The surface this binder covers on stringent starvation protein B from Campylobacterales is a stretch of strands rich in hydrophobic side chains, bordered by loops and short helices that carry several charges. The binder, an 80-residue minibinder, lies across it with three helices and an extended loop that joins the second helix to the third.

Target sequence: MLDSVINNKEFTQMMQKHIQELIIHFFQKEQNFGILCKIEDALFEPSLPEDIVSEFRPLTLFFLAGYTFETAHIQDNNLVFEAGFGTENFGSLVHVPLVSIMQIIVDETPVMINLAIYQPEDVPTKVSDKKGEKNSMASFLSNPENSRFVKDKK

Starting binder sequence: PTAAELLQAWLELTSREVREVRKRLAPRKRRYEELKARLEAGPGGEEAARLRAEMKSLDAAISNMSDEFHDLYEAFRRAL

In silico complex, binder last:
Amino acid sequence: MLDSVINNKEFTQMMQKHIQELIIHFFQKEQNFGILCKIEDALFEPSLPEDIVSEFRPLTLFFLAGYTFETAHIQDNNLVFEAGFGTENFGSLVHVPLVSIMQIIVDETPVMINLAIYQPEDVPTKVSDKKGEKNSMASFLSNPENSRFVKDKK
Amino acid sequence: PTAAELLQAWLELTSREVREVRKRLAPRKRRYEELKARLEAGPGGEEAARLRAEMKSLDAAISNMSDEFHDLYEAFRRAL
Repeated sequence: MLDSVINNKEFTQMMQKHIQELIIHFFQKEQNFGILCKIEDALFEPSLPEDIVSEFRPLTLFFLAGYTFETAHIQDNNLVFEAGFGTENFGSLVHVPLVSIMQIIVDETPVMINLAIYQPEDVPTKVSDKKGEKNSMASFLSNPENSRFVKDKK
Repeated sequence: PTAAELLQAWLELTSREVREVRKRLAPRKRRYEELKARLEAGPGGEEAARLRAEMKSLDAAISNMSDEFHDLYEAFRRAL
């Protein structure tokens, strides 16, 4: 049954890994792409002004191109990028959990669909994972052999 | 409608709504590529700084998806 598949914790973890691999591939190819997510799953640093937040709809598309694409990277199981919001172009660093990405879009076509049900309790918090597994993404990105996966700030 | 039919409709609507977003962003993408090429030509420090500042203002397209788009997804979820 589809319902039991998309609620399975191991399925969610597999989808997170596939999403990560696809995004890294697009970074290597310098391929612009869009992501679809629930806005409630995104974190903003700094937090956005309330008048901007009140304008959001539940499902939001972030199309990574231009400056935002040049700043995009993967950190701690999140896709991270700089974006400007509102008429004043209020700058914020956006964090989207990889598992929360519902679609990845190239041009006008979804090329990846993630039907997994995001539940925060199914994704370990890095702060509470005391002696758990090393954060493999941080190790991956900090490895010199992976330096070309990190966005160059030229 | 079945869950499969709702998912298909949701994916088709994705393409239509993304197309409209891309139309609004095409001029910005062309401008960004133009500035990037000019910067690669090696201009002096003041012009390079000006080009980089304009390029920074050409950031991501953020688009709220329609209420219909959200409703299709929620209907799909309820049909499971």

All structures and outcomes here come from computation, and none has been measured in an experiment. Each variant makes one substitution in the binder and is compared with the parent, meaning the best design up to that point.

Does the Met65Leu variant still hold onto the target as well as the starting design? Yes, about as well by prediction, and the parent is unchanged. In the binder's loop, Met65 rests against target Leu36 and Leu59 and shares a backbone hydrogen bond with Leu59. Leucine gives these up and meets target Leu61 instead, while binder Tyr73 picks up Leu59. The new hydrophobic contacts may offset the losses.

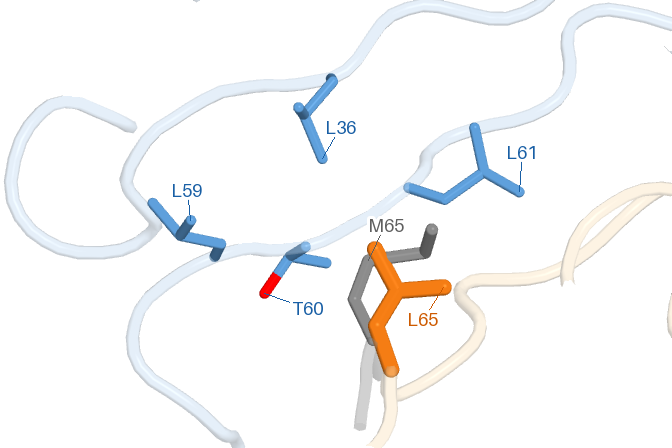
Met65Leu is shown with the old side chain in gray, the new one in orange, and target Leu36, Leu59, Thr60 and Leu61 in blue. Only one of the repeated predictions is pictured each time, with dashes for its possible hydrogen bonds; the discussion ignores those that don't recur across predictions.

Is this binder improved by Leu80Tyr? It appears not: predicted binding worsens sharply, so leucine stays. As the binder's last residue, Leu80 touches target Leu2. Tyrosine keeps that contact and also reaches Asp3 and Ile6 of the same target helix. The contacts alone do not explain the drop, though a large ring with a polar hydroxyl may fit poorly here.

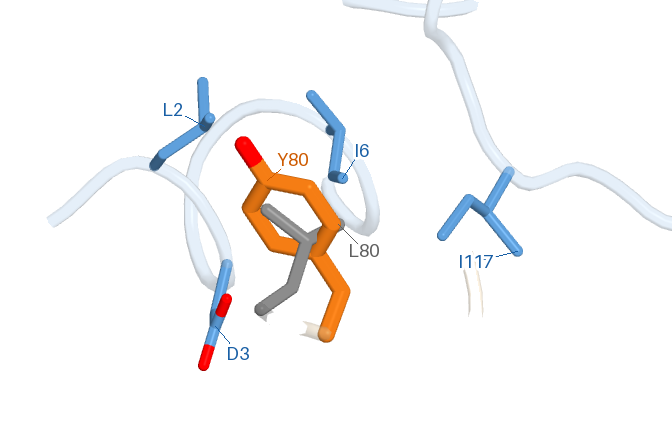
Leu80Tyr is shown beside target Leu2, Asp3, Ile6 and Ile117.

What effect does His70Leu have on affinity? The prediction shows no discernible effect, and histidine is retained. Both side chains lie against target Pro58 and Leu59 from the binder's third helix. This suggests that the position supplies modest packing, for which the polar atoms of histidine are not needed.

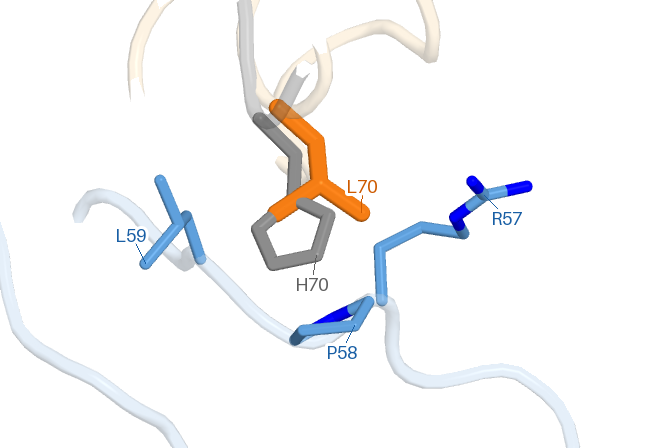
His70Leu is shown with target Arg57, Pro58 and Leu59.

Can Ala60Leu be regarded as beneficial for engaging the target? Yes, it is predicted to help, and this variant becomes the parent. In the loop, alanine touches target Thr68 and hydrogen-bonds to it through its backbone; leucine loses both interactions and only grazes target Phe63. Meanwhile binder Ala61 takes over the packing against Thr68, and binder Val18 and Val21 meet Phe63, with Val21 leaving target Leu61. The gain may come from better burial of that aromatic ring.

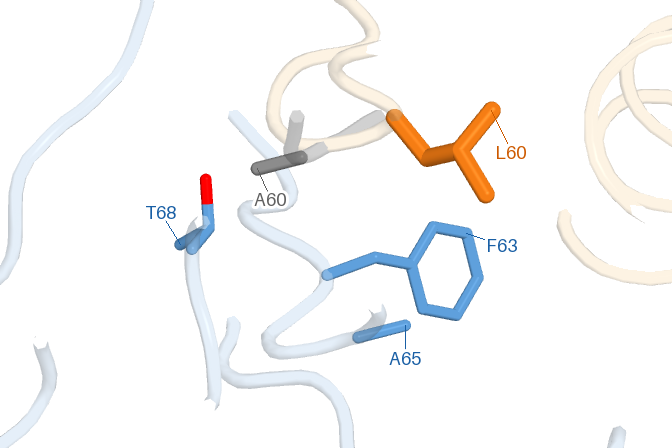
Ala60Leu is shown near target Phe63, Ala65 and Thr68.

True or false: would Arg77Leu boost the binder's affinity? False; computed affinity stays level, and arginine remains. On the third helix, Arg77 leans on target Ile117, which the shorter leucine scarcely reaches, and binder Leu80 gains a contact with target Asp3. A hydrophobic replacement seems to offer little when it falls short of its partner.

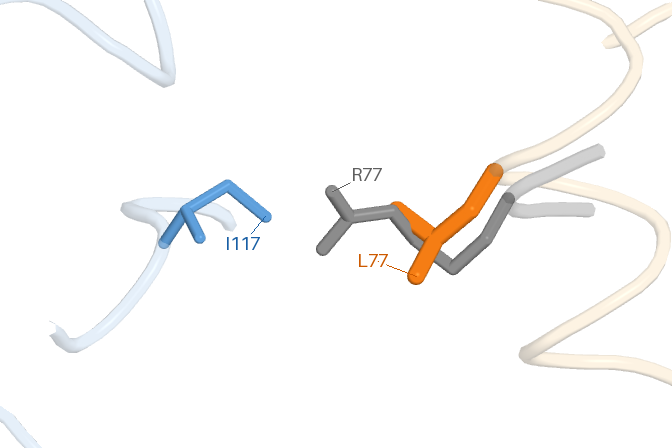
Arg77Leu is shown with target Ile117.

Does the Ala26Glu variant hold onto the target as well as its parent? Yes, it is expected to do about equally well, and it is not carried forward. Neither residue makes a lasting contact with the target from this spot on the first helix, so the added charge presumably has nothing to engage.

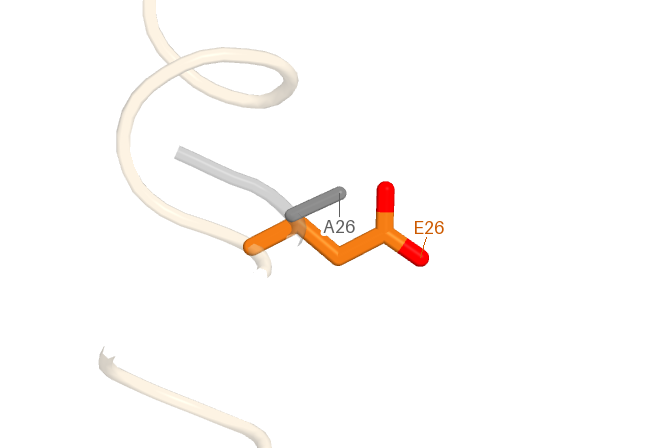
Ala26Glu is shown on the binder, with no target residue near enough to draw.

Is the binder improved by Arg22Tyr? It appears not; modelled binding weakens, and the parent keeps arginine. From the first helix, Arg22 forms salt bridges with target Asp107 and Glu108. Tyrosine still touches both but cannot pair with their charges. It also contacts target Phe63, while binder Val18 and Val21 lose that ring. One reading is that the rigid, bulky tyrosine disturbs the neighboring hydrophobic packing.

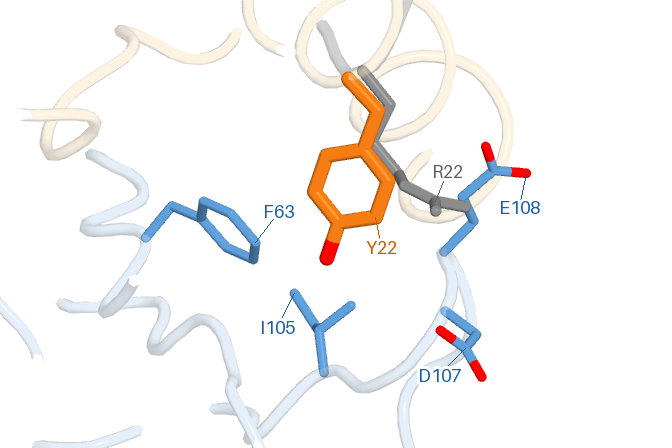
Arg22Tyr is shown among target Phe63, Ile105, Asp107 and Glu108.

How does Ile62Pro affect affinity for the target? Predicted affinity increases, and proline joins Leu60 in the parent. In the loop, isoleucine contacts target Phe56, Thr60, Phe62 and Phe85, whereas proline keeps only Phe62 and Phe85. Binder Val21 also shifts from target Phe63 back to Leu61. Extra contact is therefore an unlikely explanation. Proline restricts the backbone and sits well against aromatic rings, so it may hold the loop in a shape that suits the target.

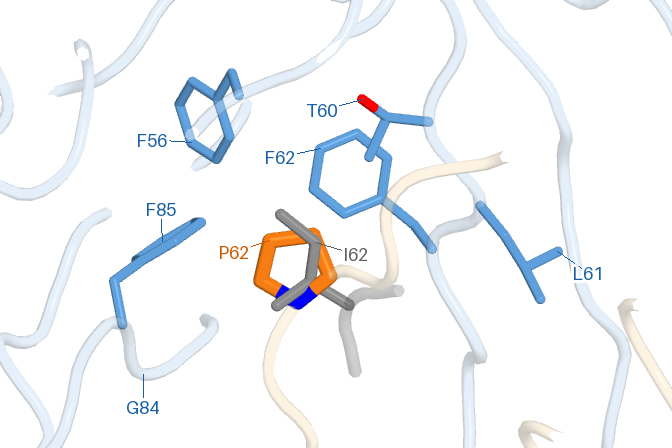
Ile62Pro is shown with target residues including Phe56, Thr60, Phe62 and Phe85.

Can Phe69Val be counted as beneficial? No, it is predicted to be inconsequential, and phenylalanine stays. On the third helix, Phe69 covers target Leu36 and Leu59, while valine just brushes Leu59. Elsewhere, binder Thr14 loses target Gln103 and Ile105, but binder Val18 and Met65 gain target Leu61 and binder Val21 gains target Phe63. These shifts may roughly cancel.

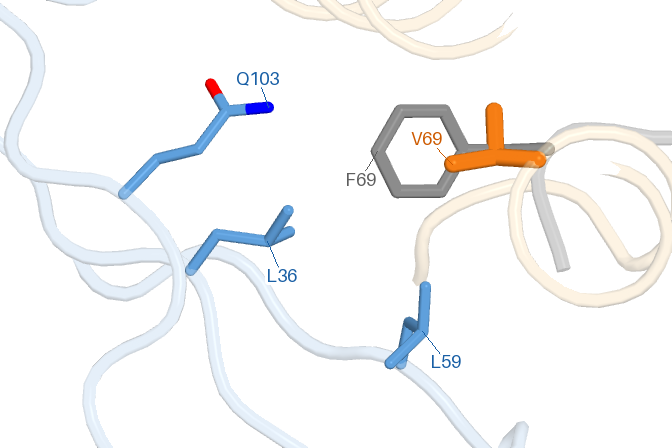
Phe69Val is shown beside target Leu36, Leu59 and Gln103.

Is it true that Leu60Thr would boost affinity? No, predicted affinity stays level, so Leu60 is kept. In the current parent, this loop leucine lies against target Phe63 and Ala65. Threonine still touches Phe63, hydrogen-bonds to the backbone of both residues, and bonds to target Thr68 through its own backbone. Polar interactions apparently can stand in for some of leucine's packing.

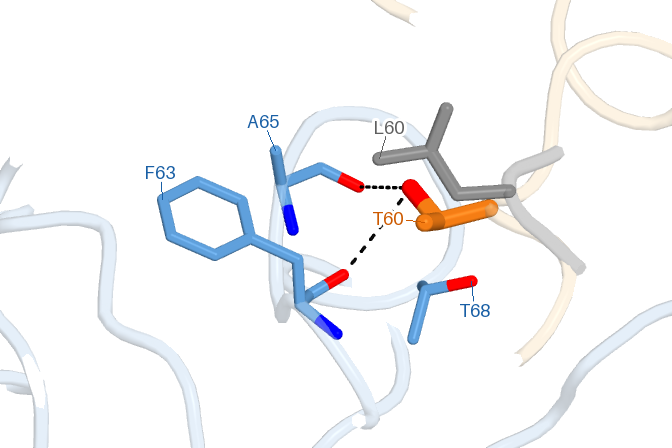
Leu60Thr is shown with target Phe63, Ala65 and Thr68.

Does the Trp10Phe variant still grip the target as well as before? No, it is predicted to hold on less well, and tryptophan remains. From the first helix, Trp10 spans target Leu36, Met102 and Gln103. Phenylalanine keeps Leu36 and finds target Leu59, but loses Met102 and Gln103, and binder His70 lets go of Leu59. The smaller ring probably cannot cover this broad patch of strands as the indole does.

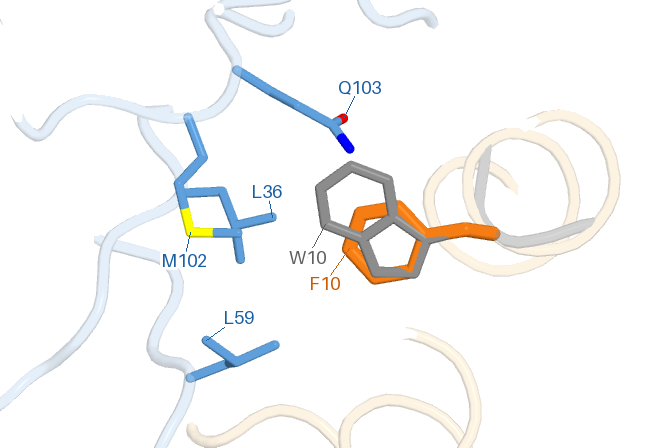
Trp10Phe is shown against target Leu36, Leu59, Met102 and Gln103.

Is this binder improved by Phe76Asp? It appears not; computed binding becomes far worse, and the variant is set aside. Phe76, on the third helix, rests on target Leu115, whereas aspartate makes no stable target contact. Binder Trp10 also loses target Gln103, and binder Arg77 loses target Ile117. A short, charged side chain likely leaves this hydrophobic surface uncovered and is costly to bury beside it.

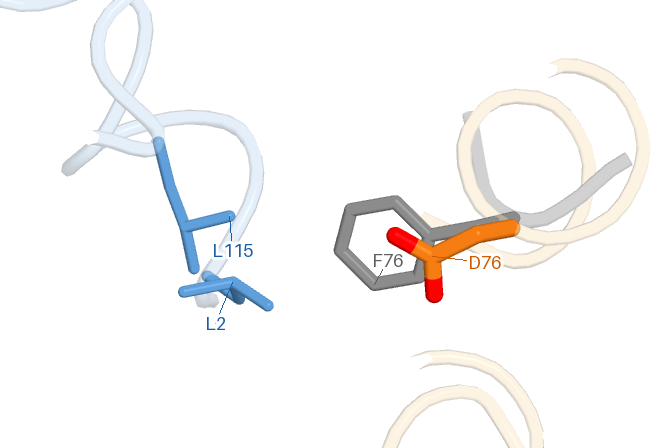
Phe76Asp is shown with target Leu2 and Leu115.

What does Leu60Ile do to affinity? Nothing discernible in the prediction, so leucine stays. Both isomers touch target Phe63 and Ala65, although binder Asp59 loses a hydrogen bond to target Thr68 in the variant. Taken with the alanine and threonine results, this suggests that the position benefits from something larger than a methyl group but is tolerant of its exact shape.

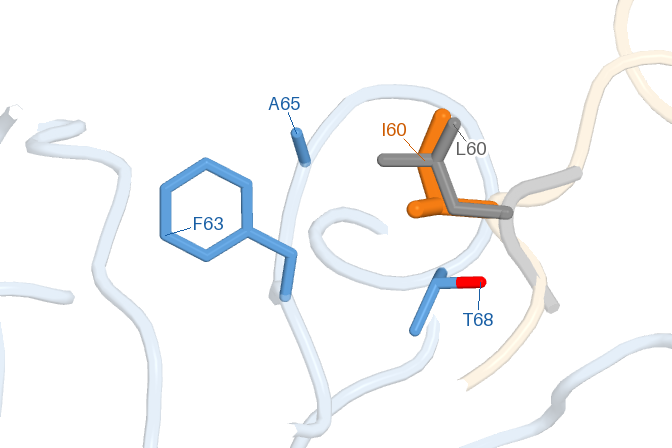
Leu60Ile is shown near target Phe63, Ala65 and Thr68.

Can Asp59Arg be regarded as beneficial for engagement of the target? Yes, predicted binding improves, and arginine enters the parent alongside Leu60 and Pro62. In the loop, aspartate touches target Ala83 and hydrogen-bonds to target Thr68 and the backbone of Gly84. Arginine stretches along target Glu82, Ala83, Gly84, Asn89 and Gly91, forming a salt bridge with Glu82 and a hydrogen bond to the backbone of Asn89. The backbones of binder Ser57 and Leu60 also gain bonds to target Asn89 and Thr68, respectively. Longer reach and a complementary charge plausibly both contribute.

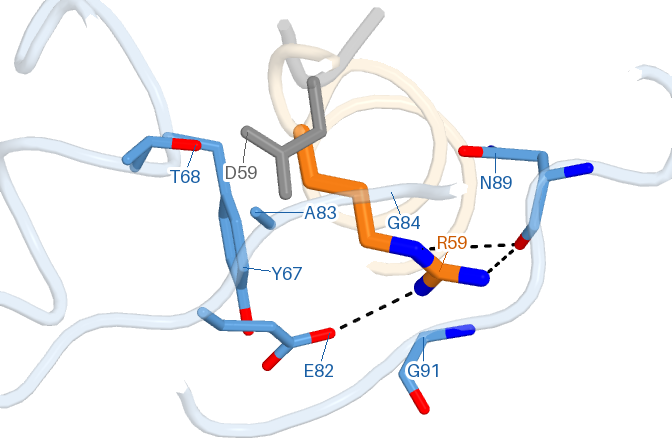
Asp59Arg is shown with target residues including Thr68, Glu82, Ala83, Gly84, Asn89 and Gly91.

True or false: would Val21Glu raise the binder's affinity? False; modelled affinity is about the same, and valine is retained. On the first helix, valine touches target Leu61, while glutamate lies against target Phe63 and binder Ser63 takes up Leu61. Glutamate may pack with its methylene groups while keeping its charge exposed to water.

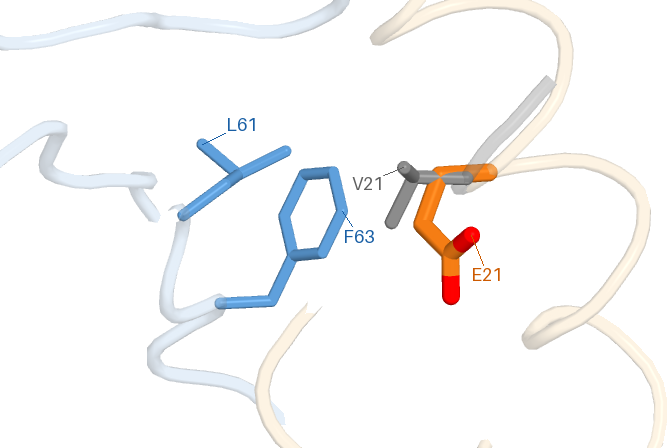
Val21Glu is shown beside target Leu61 and Phe63.

Does the Met55Val variant hold onto the target as well as the parent does? Yes, about as well in the prediction, which leaves the parent unchanged. From the second helix, methionine makes only glancing contact with target Tyr67, and valine settles against it more fully. That small addition of hydrophobic contact seems too minor to matter.

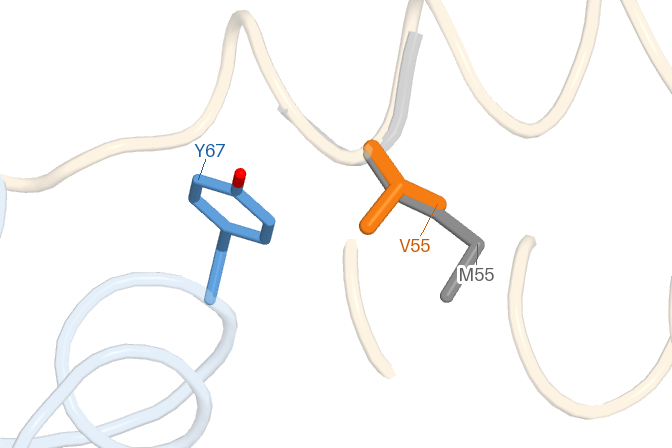
Met55Val is shown with target Tyr67.

Is the binder improved by Leu25Ile? It appears not; predicted binding hardly changes, and leucine is kept. Either side chain reaches target Phe63 from the first helix. They match in size and are both hydrophobic, so the ring probably receives similar cover wherever the branch falls.

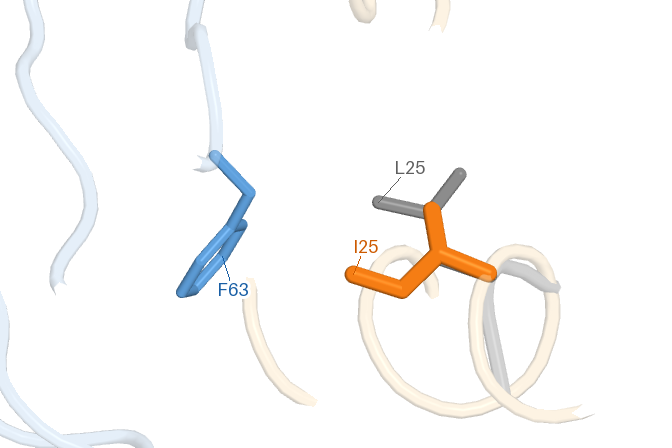
Leu25Ile is shown next to target Phe63.

What is the effect of Lys29Tyr on affinity? No clear effect is predicted, and lysine stays. At this first-helix position, both residues touch target Ala65, and with tyrosine binder Leu60 no longer rests against target Thr68. The small alanine may offer an aromatic ring no more than it offers the hydrocarbon stem of lysine.

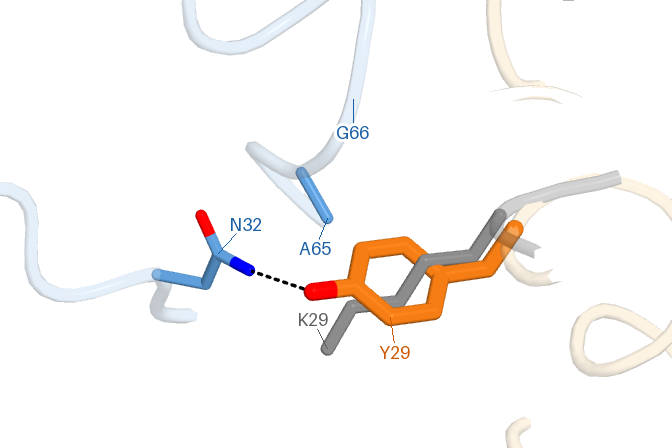
Lys29Tyr is shown near target Asn32, Ala65 and Gly66.

Can Arg22Leu be considered beneficial? No, it is computed to be inconsequential, and arginine remains. Leucine keeps contact with target Phe63 and Asp107 but loses target Glu108 and the salt bridges, while binder His70 gains a hydrogen bond to the backbone of target Leu59. Since leucine is tolerated, lost charge alone is unlikely to explain the earlier tyrosine result. Shape may matter more, although the two variants have different parents.

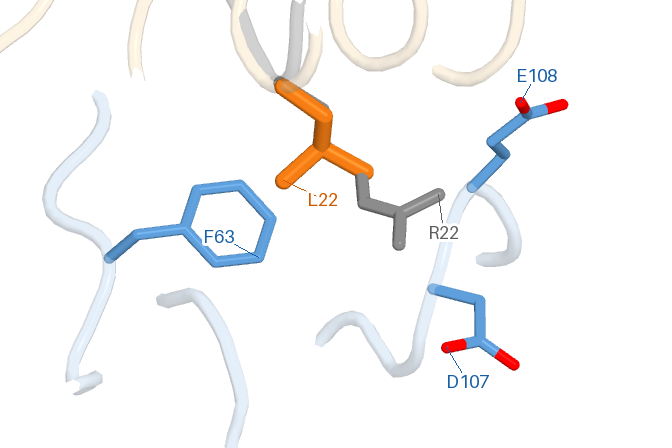
Arg22Leu is shown with target Phe63, Asp107 and Glu108.

The best design overall is Asp59Arg/Ala60Leu/Ile62Pro. It is predicted to bind far better than the starting design, and its interface is modelled with confidence.

Final binder sequence: PTAAELLQAWLELTSREVREVRKRLAPRKRRYEELKARLEAGPGGEEAARLRAEMKSLRLAPSNMSDEFHDLYEAFRRAL

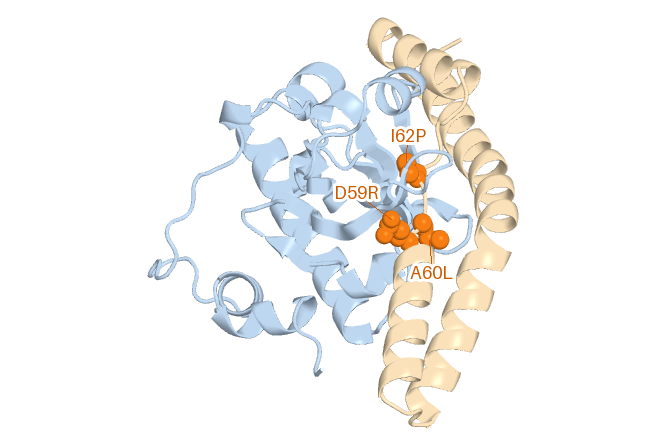
The whole final complex is shown with the target in pale blue, the binder in pale orange, and the side chains of Asp59Arg/Ala60Leu/Ile62Pro as orange spheres.

Against this target, the predictions favor a binder loop that pairs its backbone with the strand holding target Leu59 and Leu61 and presents well-matched side chains nearby. Binder position 59 does best with a long, positive arginine that reaches target Glu82. Position 60 accepts leucine, isoleucine or threonine near target Phe63 and Ala65, and position 62 favors proline against target Phe62 and Phe85.

Away from that loop, the predictions favor hydrophobic anchors of the appropriate size: binder Trp10 across target Leu36, Met102 and Gln103, binder Phe76 on target Leu2 and Leu115, and binder Leu80 on target Leu2. Binder position 22 takes arginine or leucine, while positions 21, 25, 26, 29, 55, 65, 69, 70 and 77 each tolerate the one substitution tried without gaining from it. The changes to avoid, as predicted, are a smaller ring at binder position 10, tyrosine at 22 and, above all, aspartate at 76 or tyrosine at 80.